Designing a helical minibinder against ClpC1

The site on ClpC1, the ATP-binding subunit of the ATP-dependent Clp protease from Micrococcaceae, poses a mixed chemical problem. Leucine, valine, alanine and phenylalanine side chains lie close to charged groups and exposed loop backbone. A binder has to cover the nonpolar surface without stranding the polar groups that it takes away from water. All structures and binding outcomes described here are computed predictions, not measurements.

The target sequence is: MFERFASDTRRIVGYAMDEARDSGDRRLGTEHLLLGALHEPTATGVLGVTLQQAHAAAACLDAAALQAVGLSVAGFEPTSKPAPGRKPPFSSGAKAVMATMVHRATRQHAKEITTADLLLSLLEREEQDPVTALLAAMNVDRDAVRQRLAAPL

The starting binder, 82 residues long, is: MSLEEEKKYLIKQFIRLIERLVNQGEDGKEKGKEIKKQVEENIEKARKEAKNPKLSPPFRLKAKIEADLLSDFVKELEELLK

Predicted structure:
């Protein structure tokens, strides 16, 4: 289906699958695509954050969500998880990101779908999207990242 | 994002955390039901605080707003945990 992915982009999708499995989520979401991307130096360089910062920010968002409903329970992690090995399906948001990547590369007559295409597509997500919240929690300036991707290096 | 939009986002993220628990199986669903009960208790506590004359008026108003906001999402929680 996405046989024209560059090698690093293909690795990112694999990493995103691992992130979704490790979280116990039923679906691979836009936040997992961002976490997958942060396994690669291109994405950490462009975004200016590390994978460790992103995992910490995701945990902080979970803690903040508990506090918003009046809970302050640390260690919210469930004790039972699905067996590893099953590929979680893409969420509707993650499918939209994937479609946007393909459309962007096709309109530009690109030979490969790149990590930049993925990052730009993630940055197009709406304000309430999980990936947008994760970027905000890490204090990533979306406009600055767009400028770096438009004029890399 | 405004403060109101941020809080609404965080409540929606909480619903996603419960969805994550349900996705992990029946043990996760049972834990989700326990958490829902705790949220309902927090709503009841906040409504009592909103009417407590020993608390300052600003604190009572904050408690009322919190209770009303959380009540709006309890129906969504019930459907998710069915």
């Amino acid at each position: 289906m996405f046989e024209r992915f560059a090698s690093d982009t293909r690795r990112i999708v694999g990493y995103a699958m691992d992130e979704a499995r490790d979280s116990g989520d039923r679906r691979l979401g836009t936040e997992h695509l961002l976490l997958g991307a942060l396994h690669e130096p291109t994405a950490t360089g462009v975004l200016g954050v590390t994978l460790q910062q992103a995992h910490a920010a995701a945990a902080c968002l979970d803690a903040a969500a508990l506090q918003a409903v009046g809970l302050s329970v640390a260690g919210f992690e469930p004790t039972s998880k699905p067996a590893p090995g099953r590929k979680p399906p893409f969420s509707s948001g993650a499918k939209a990101v994937m479609a946007t990547m393909v459309h962007r590369a096709t309109r530009q007559h690109a030979k490969e779908i790149t990590t930049a295409d993925l990052l730009l597509s993630l940055l197009e997500r709406e304000e309430q999207d999980p990936v947008t919240a994760l970027l905000a929690a890490m204090n990533v300036d979306r406009d600055a990242v767009r400028q770096r991707l438009a004029a890399p290096l | 994002m405004s403060l109101e939009e941020e809080k609404k986002y965080l409540i929606k993220q909480f619903i996603r955390l419960i969805e994550r628990l349900v996705n992990q199986g029946e043990d996760g669903k049972e834990k989700g039901k326990e958490i829902k009960k705790q949220v309902e208790e927090n709503i009841e506590k906040a409504r009592k605080e909103a009417k407590n004359p020993k608390l300052s008026p600003p604190f009572r108003l904050k408690a009322k707003i919190e209770a009303d906001l959380l009540s709006d999402f309890v129906k969504e929680l019930e459907e998710l945990l069915k």

Most of the binder's contacts come from its first helix, with a few from the second and third. Each trial makes one or two substitutions in the running best, which at first is the starting design.

1. What happens when the binder takes L10→I in its first helix and V39→L in its second? It is predicted to bind about as well as before, and neither substitution is kept. L10 lies against the target's A64, A65 and A68, whereas isoleucine reaches only A68. V39 grazes the target's V69 and L71, and leucine only V69. Elsewhere, the binder's F14 loses the target's A65 and L66, while its R16 gains D25 and D62 and its I18 gains F76. These gains and losses may roughly cancel.

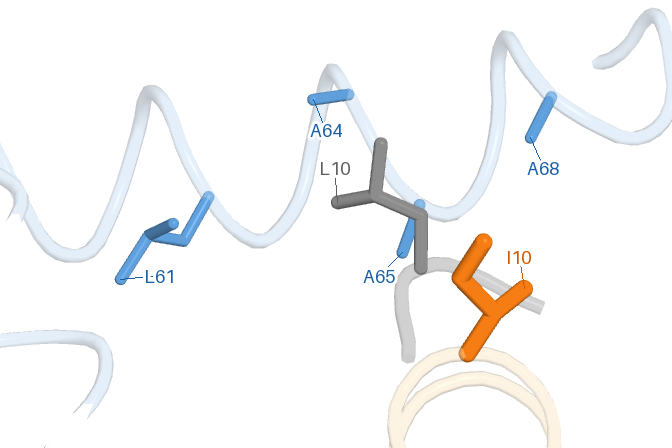
L10→I is shown near the target's L61, A64, A65 and A68, with the old side chain in gray, the new one in orange and target residues in blue. Only one of the repeated predictions is pictured each time, with dashes for its possible hydrogen bonds; a bond that most other predictions lack is treated as absent in the text.

2. How does the binder fare with R16→Q in its first helix? Predicted binding is worse, so arginine stays. R16 forms a salt bridge with the target's E31, and the glutamine variant cannot be placed reliably on the target. Glutamine can form hydrogen bonds but is neutral, so a plausible cause is the loss of positive charge near an acidic surface.

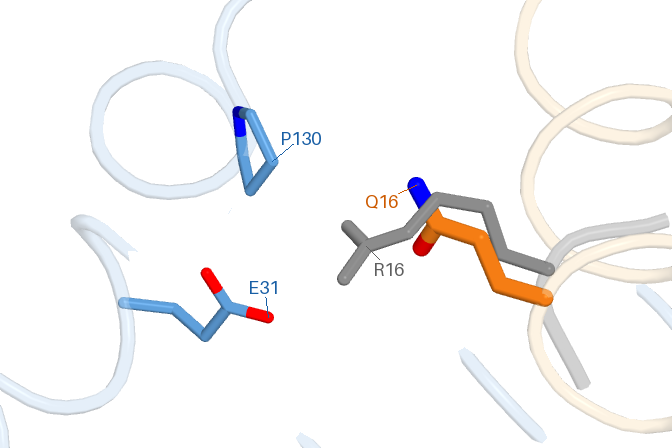
R16→Q is shown with the target's E31 and P130.

3. What follows from pairing R20→E in the first helix with Q38→E in the second? The design is predicted to bind far worse, and both are discarded. The binder's R20 rests against the target's G24 and D25 and forms salt bridges with D25 and D62, while its Q38 touches the target's L71. The variant's position is too uncertain to give new contacts. A glutamate facing the aspartates would probably be repelled, but this trial cannot separate that from the effect of a new charge beside L71.

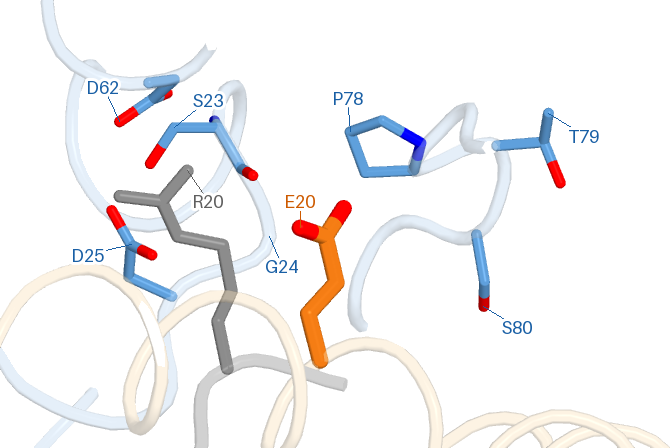
R20→E is shown with the target's S23, G24, D25, D62, P78, T79 and S80.

4. What does F14→R do in the middle of the first helix? It leaves the binder predicted to bind far worse, and is dropped. The phenylalanine ring nestles among the target's A65, L66, V69 and L71, and no dependable arrangement emerges with arginine. These nonpolar side chains offer nothing to balance a charge, so burying an arginine there is likely to be costly.

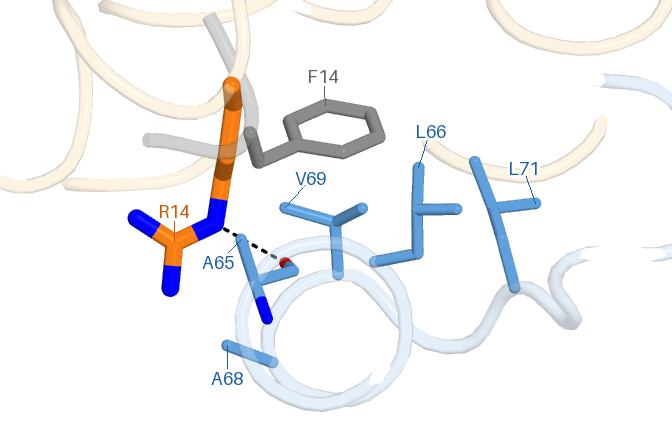
F14→R is shown with the target's A65, L66, A68, V69 and L71.

5. What is the effect of N23→Q together with Q24→M, at the end of the first helix? Binding is predicted to be worse, and the running best stands. The binder's N23 hydrogen-bonds to the backbone of the target's G24 and touches R26, and the binder's Q24 touches the target's P82. How the variant sits is uncertain, so the contacts do not explain the decline, and either substitution or both could be responsible.

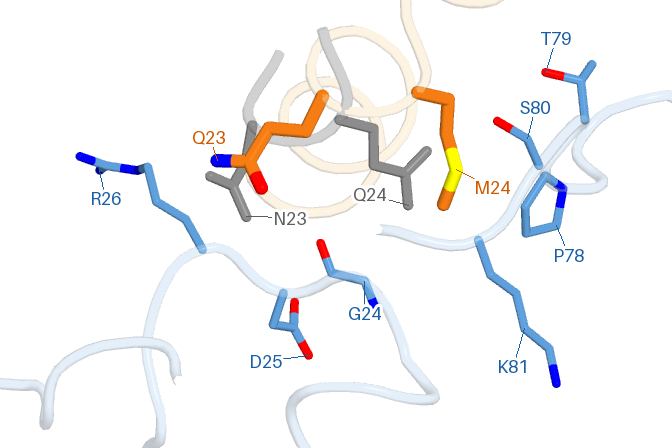
Q24→M and N23→Q are shown with the target's G24, D25, R26, P78, T79, S80 and K81.

6. How does R16→H compare with the running best? This variant is predicted to bind far worse and is set aside. The binder gives up the arginine that pairs with the target's E31, and has no well-defined placement. Histidine is shorter and mostly uncharged at neutral pH, so, as with glutamine, the missing charge is a reasonable suspect.

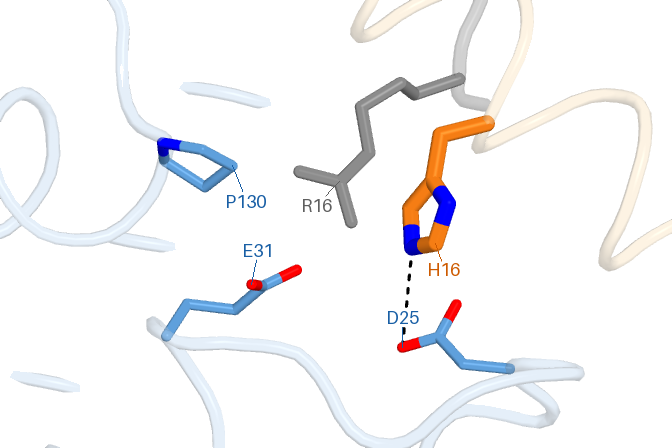
R16→H is shown with the target's D25, E31 and P130.

7. What comes of K33→R in the second helix? Predicted binding is essentially unchanged, and lysine stays. Neither side chain makes lasting contact with the target, and both are positive. A hydrogen bond appears between the binder's Q24 and the backbone of the target's T79, but brings no evident benefit.

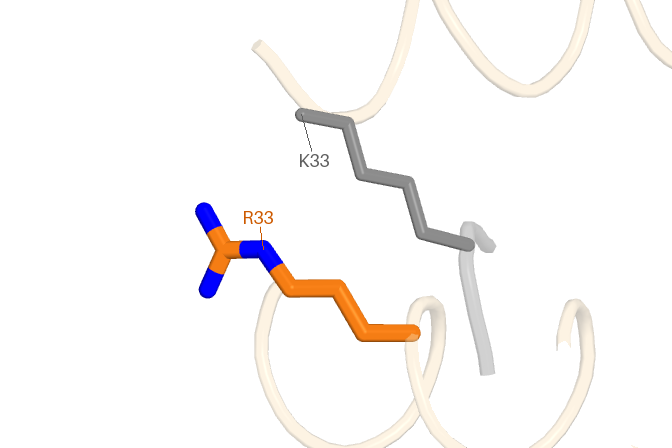
K33→R is shown, with no target residue close enough to be drawn.

8. What happens with N23→L on its own? The binder is predicted to bind better, and this becomes the running best. Leucine gives up the hydrogen bond to the backbone of the target's G24 but still lies against R26. Farther off, the binder's M1 now meets the target's Q128, and its Y9 meets P130. Leucine may suit the hydrocarbon stretch of the arginine side chain, and it generally favors a helix more than asparagine does. The hydrogen bond appears dispensable.

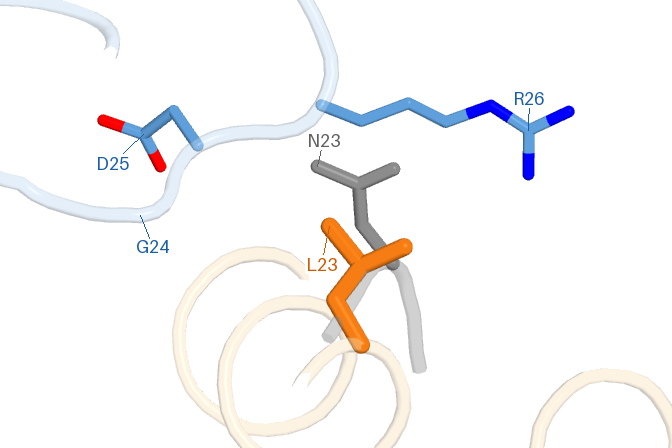
N23→L is shown with the target's G24, D25 and R26.

9. What does L70→I, in the third helix, do to the running best? Predicted binding is far better, and the substitution is carried forward with L23. Both side chains touch the target's V69, so the local contact does not explain the size of the gain. The differences lie elsewhere: the binder's K7 now touches the target's A68 and hydrogen-bonds to its backbone, and the binder's M1 reaches E127. Isoleucine branches closer to the backbone, which may subtly change how the helices settle against the target.

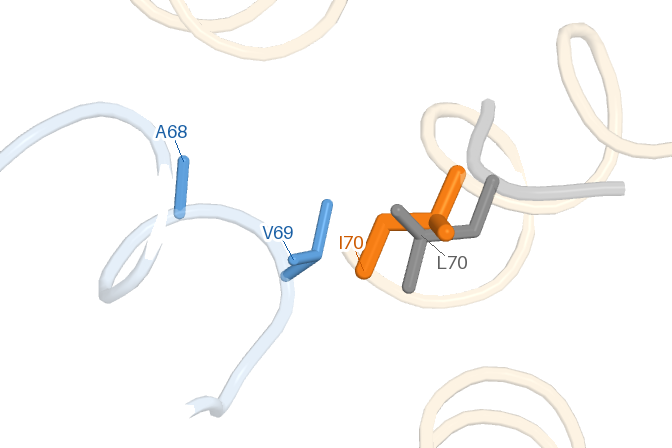
L70→I is shown with the target's A68 and V69.

10. How does the design respond to E19→M in the first helix? It is predicted to bind far worse, so glutamate remains. In the running best, the binder's E19 lies alongside the target's R26 and forms a salt bridge with it. With methionine, the complex has no trustworthy arrangement. Methionine has a similar reach but no charge, which suggests that R26 needs an acidic partner here.

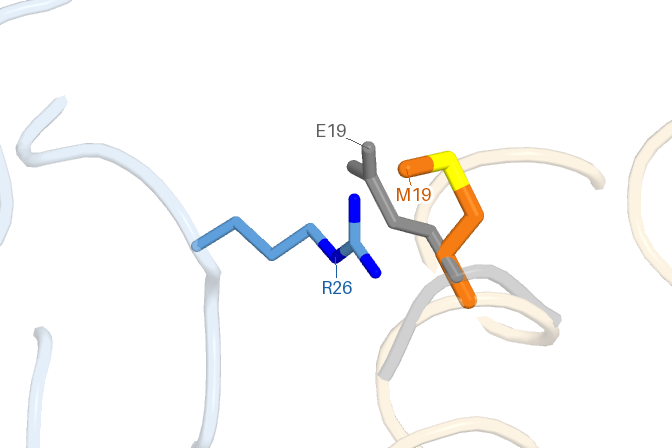
E19→M is shown with the target's R26.

11. What results from combining Q13→R and E19→D, both in the first helix? The pair is predicted to bind better, and both join the running best. The binder's Q13 hydrogen-bonds to the target's D62 and touches A65. Arginine instead forms salt bridges with E31 and D62, hydrogen-bonds to the backbone of A58, and stretches along L61, D62 and A65. The binder's D19, though shorter than glutamate, keeps the contact and salt bridge with the target's R26, and its R16 gains contact with D25. The arginine's wider network is a tempting explanation, but neither substitution is tested alone.

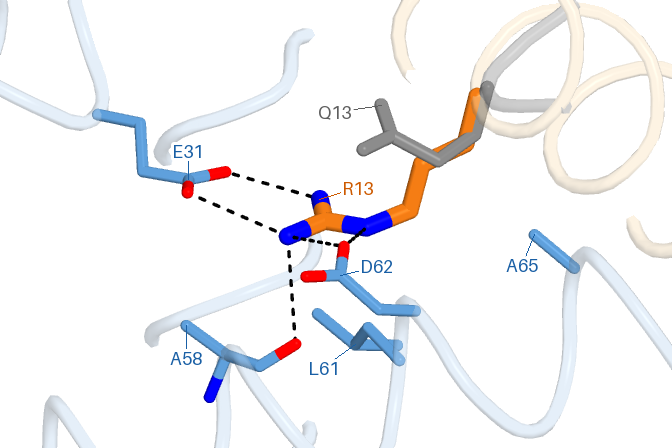
Q13→R is shown with the target's E31, A58, L61, D62 and A65.

12. What about R16→K in this running best? The binder is predicted to bind about equally well, and arginine is retained. R16 at this stage forms salt bridges with the target's D25 and E31, whereas lysine holds no persistent contact. Unlike glutamine and histidine, lysine keeps a full positive charge, so general attraction to the acidic surface may be enough. The comparison is imperfect, because the binder's R13 now also pairs with E31 and may make position 16 less important.

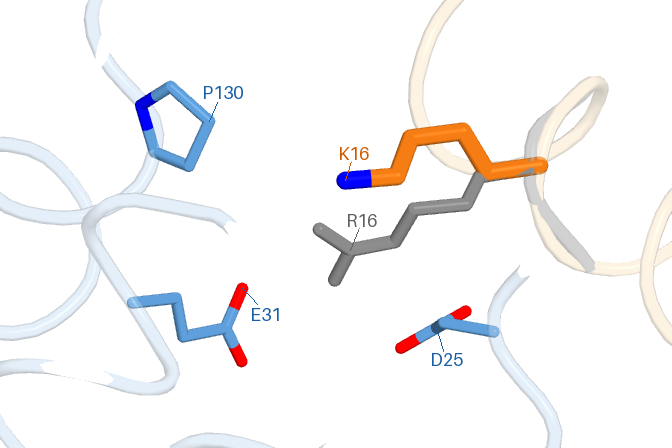
R16→K is shown with the target's D25, E31 and P130.

13. What does the charge reversal K31→E do in the binder's second helix? It makes no real difference to predicted binding and is not adopted. Lysine only brushes the target's F76, E77 and T79, and glutamate brushes E77 and T79. The position is probably exposed enough for water to screen either charge.

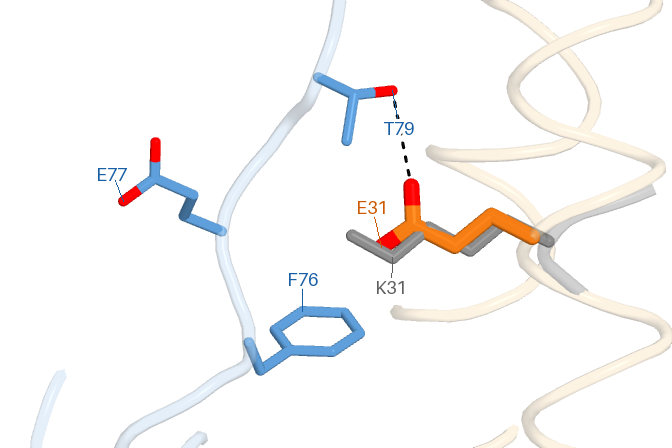
The binder's K31→E is shown with the target's F76, E77 and T79.

14. What follows from Y9→F in the first helix? Predicted binding stays level, and tyrosine is kept. The binder's Y9 rests on the target's P130 and A133, and phenylalanine keeps those contacts while adding Q128 and D129. The hydroxyl group seems unnecessary, and the wider contact brings no clear gain.

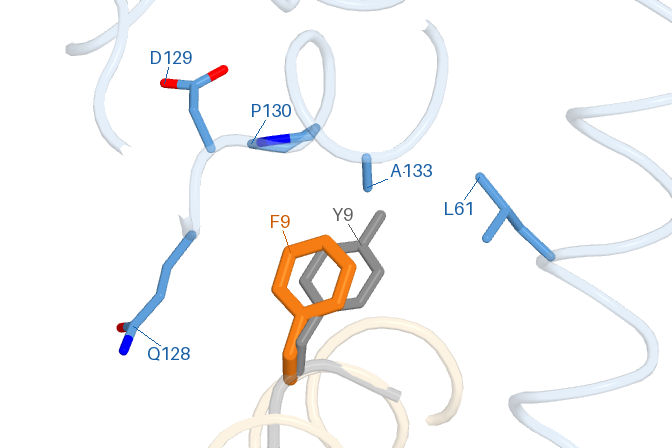
Y9→F is shown with the target's L61, Q128, D129, P130 and A133.

15. How do L17→F in the first helix and N42→L in the second fare together? The design is predicted to bind worse, and neither is kept. The binder's L17 touches the target's D62, L66 and F76, but phenylalanine retains only L66. The binder's N42 hydrogen-bonds to the backbone of the target's V69 and G70, while leucine merely rests against G70 and L71. Elsewhere, the binder's K7 and R20 lose their hydrogen bonds to the target's backbone and its R16 loses a contact with D25, although R20 gains one with G24. A poorly fitting ring, the lost hydrogen bonds or both could account for the decline.

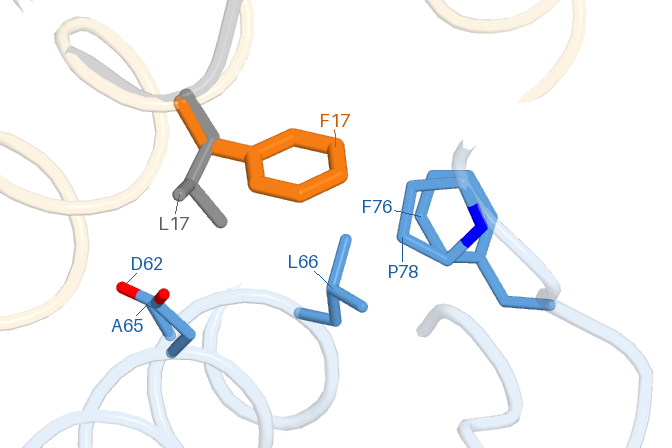
L17→F is shown with the target's D62, A65, L66, F76 and P78.

16. What is the effect of N42→T alone? The variant is predicted to bind much as the running best does, so asparagine stays. Threonine loses the hydrogen bond to the backbone of the target's G70, but keeps the one to V69 and also nestles against that residue. A small side chain that can donate a hydrogen bond seems sufficient here.

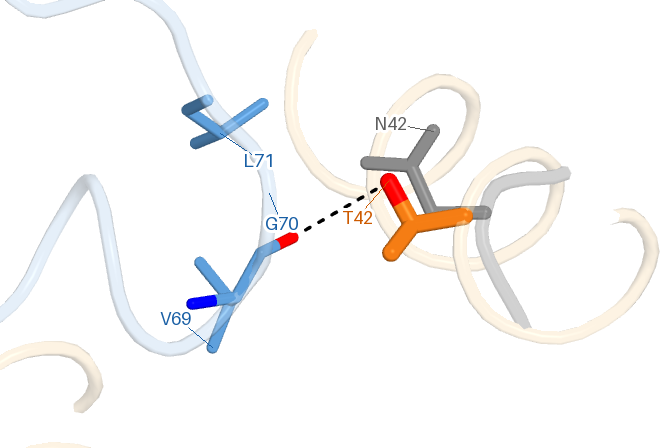
N42→T is shown with the target's V69, G70 and L71.

The overall best is the design from trial 11, carrying Q13→R, E19→D, N23→L and L70→I. It is predicted to bind far better than the starting design, and its modelled interface is a confident one.

Its sequence is: MSLEEEKKYLIKRFIRLIDRLVLQGEDGKEKGKEIKKQVEENIEKARKEAKNPKLSPPFRLKAKIEADLISDFVKELEELLK

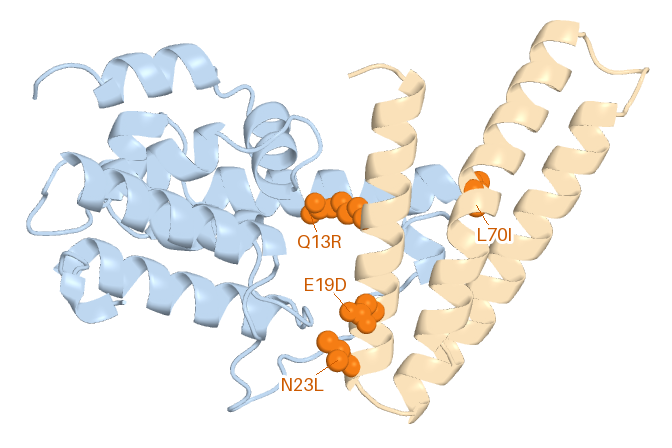
The whole final complex is shown with the target in pale blue, the binder in pale orange and the side chains that differ from the start as orange spheres.

For this target, the predictions favor a nonpolar center with matched charges beside it. The binder's L10, F14, L17 and L21 cover the target's surface from A64 to F76, and isoleucine is preferred to leucine at binder position 70, beside the target's V69. Positive side chains at binder positions 13, 16 and 20 face the target's D25, E31 and D62, although the evidence for 13 and 20 comes from paired substitutions. The target's R26 is best served by an acid at binder position 19 and leucine at 23. Either aromatic ring tried suits binder position 9, asparagine or threonine suits 42, and the substitutions tried at 31 and 33 matter little.

The predictions argue against a charge at binder position 14 and against removing the charge at 16 or 19. Less certainly, since each is tried only in a pair, they also discourage an acid at 20, a bulky ring at 17 and a side chain unable to hydrogen-bond at 42.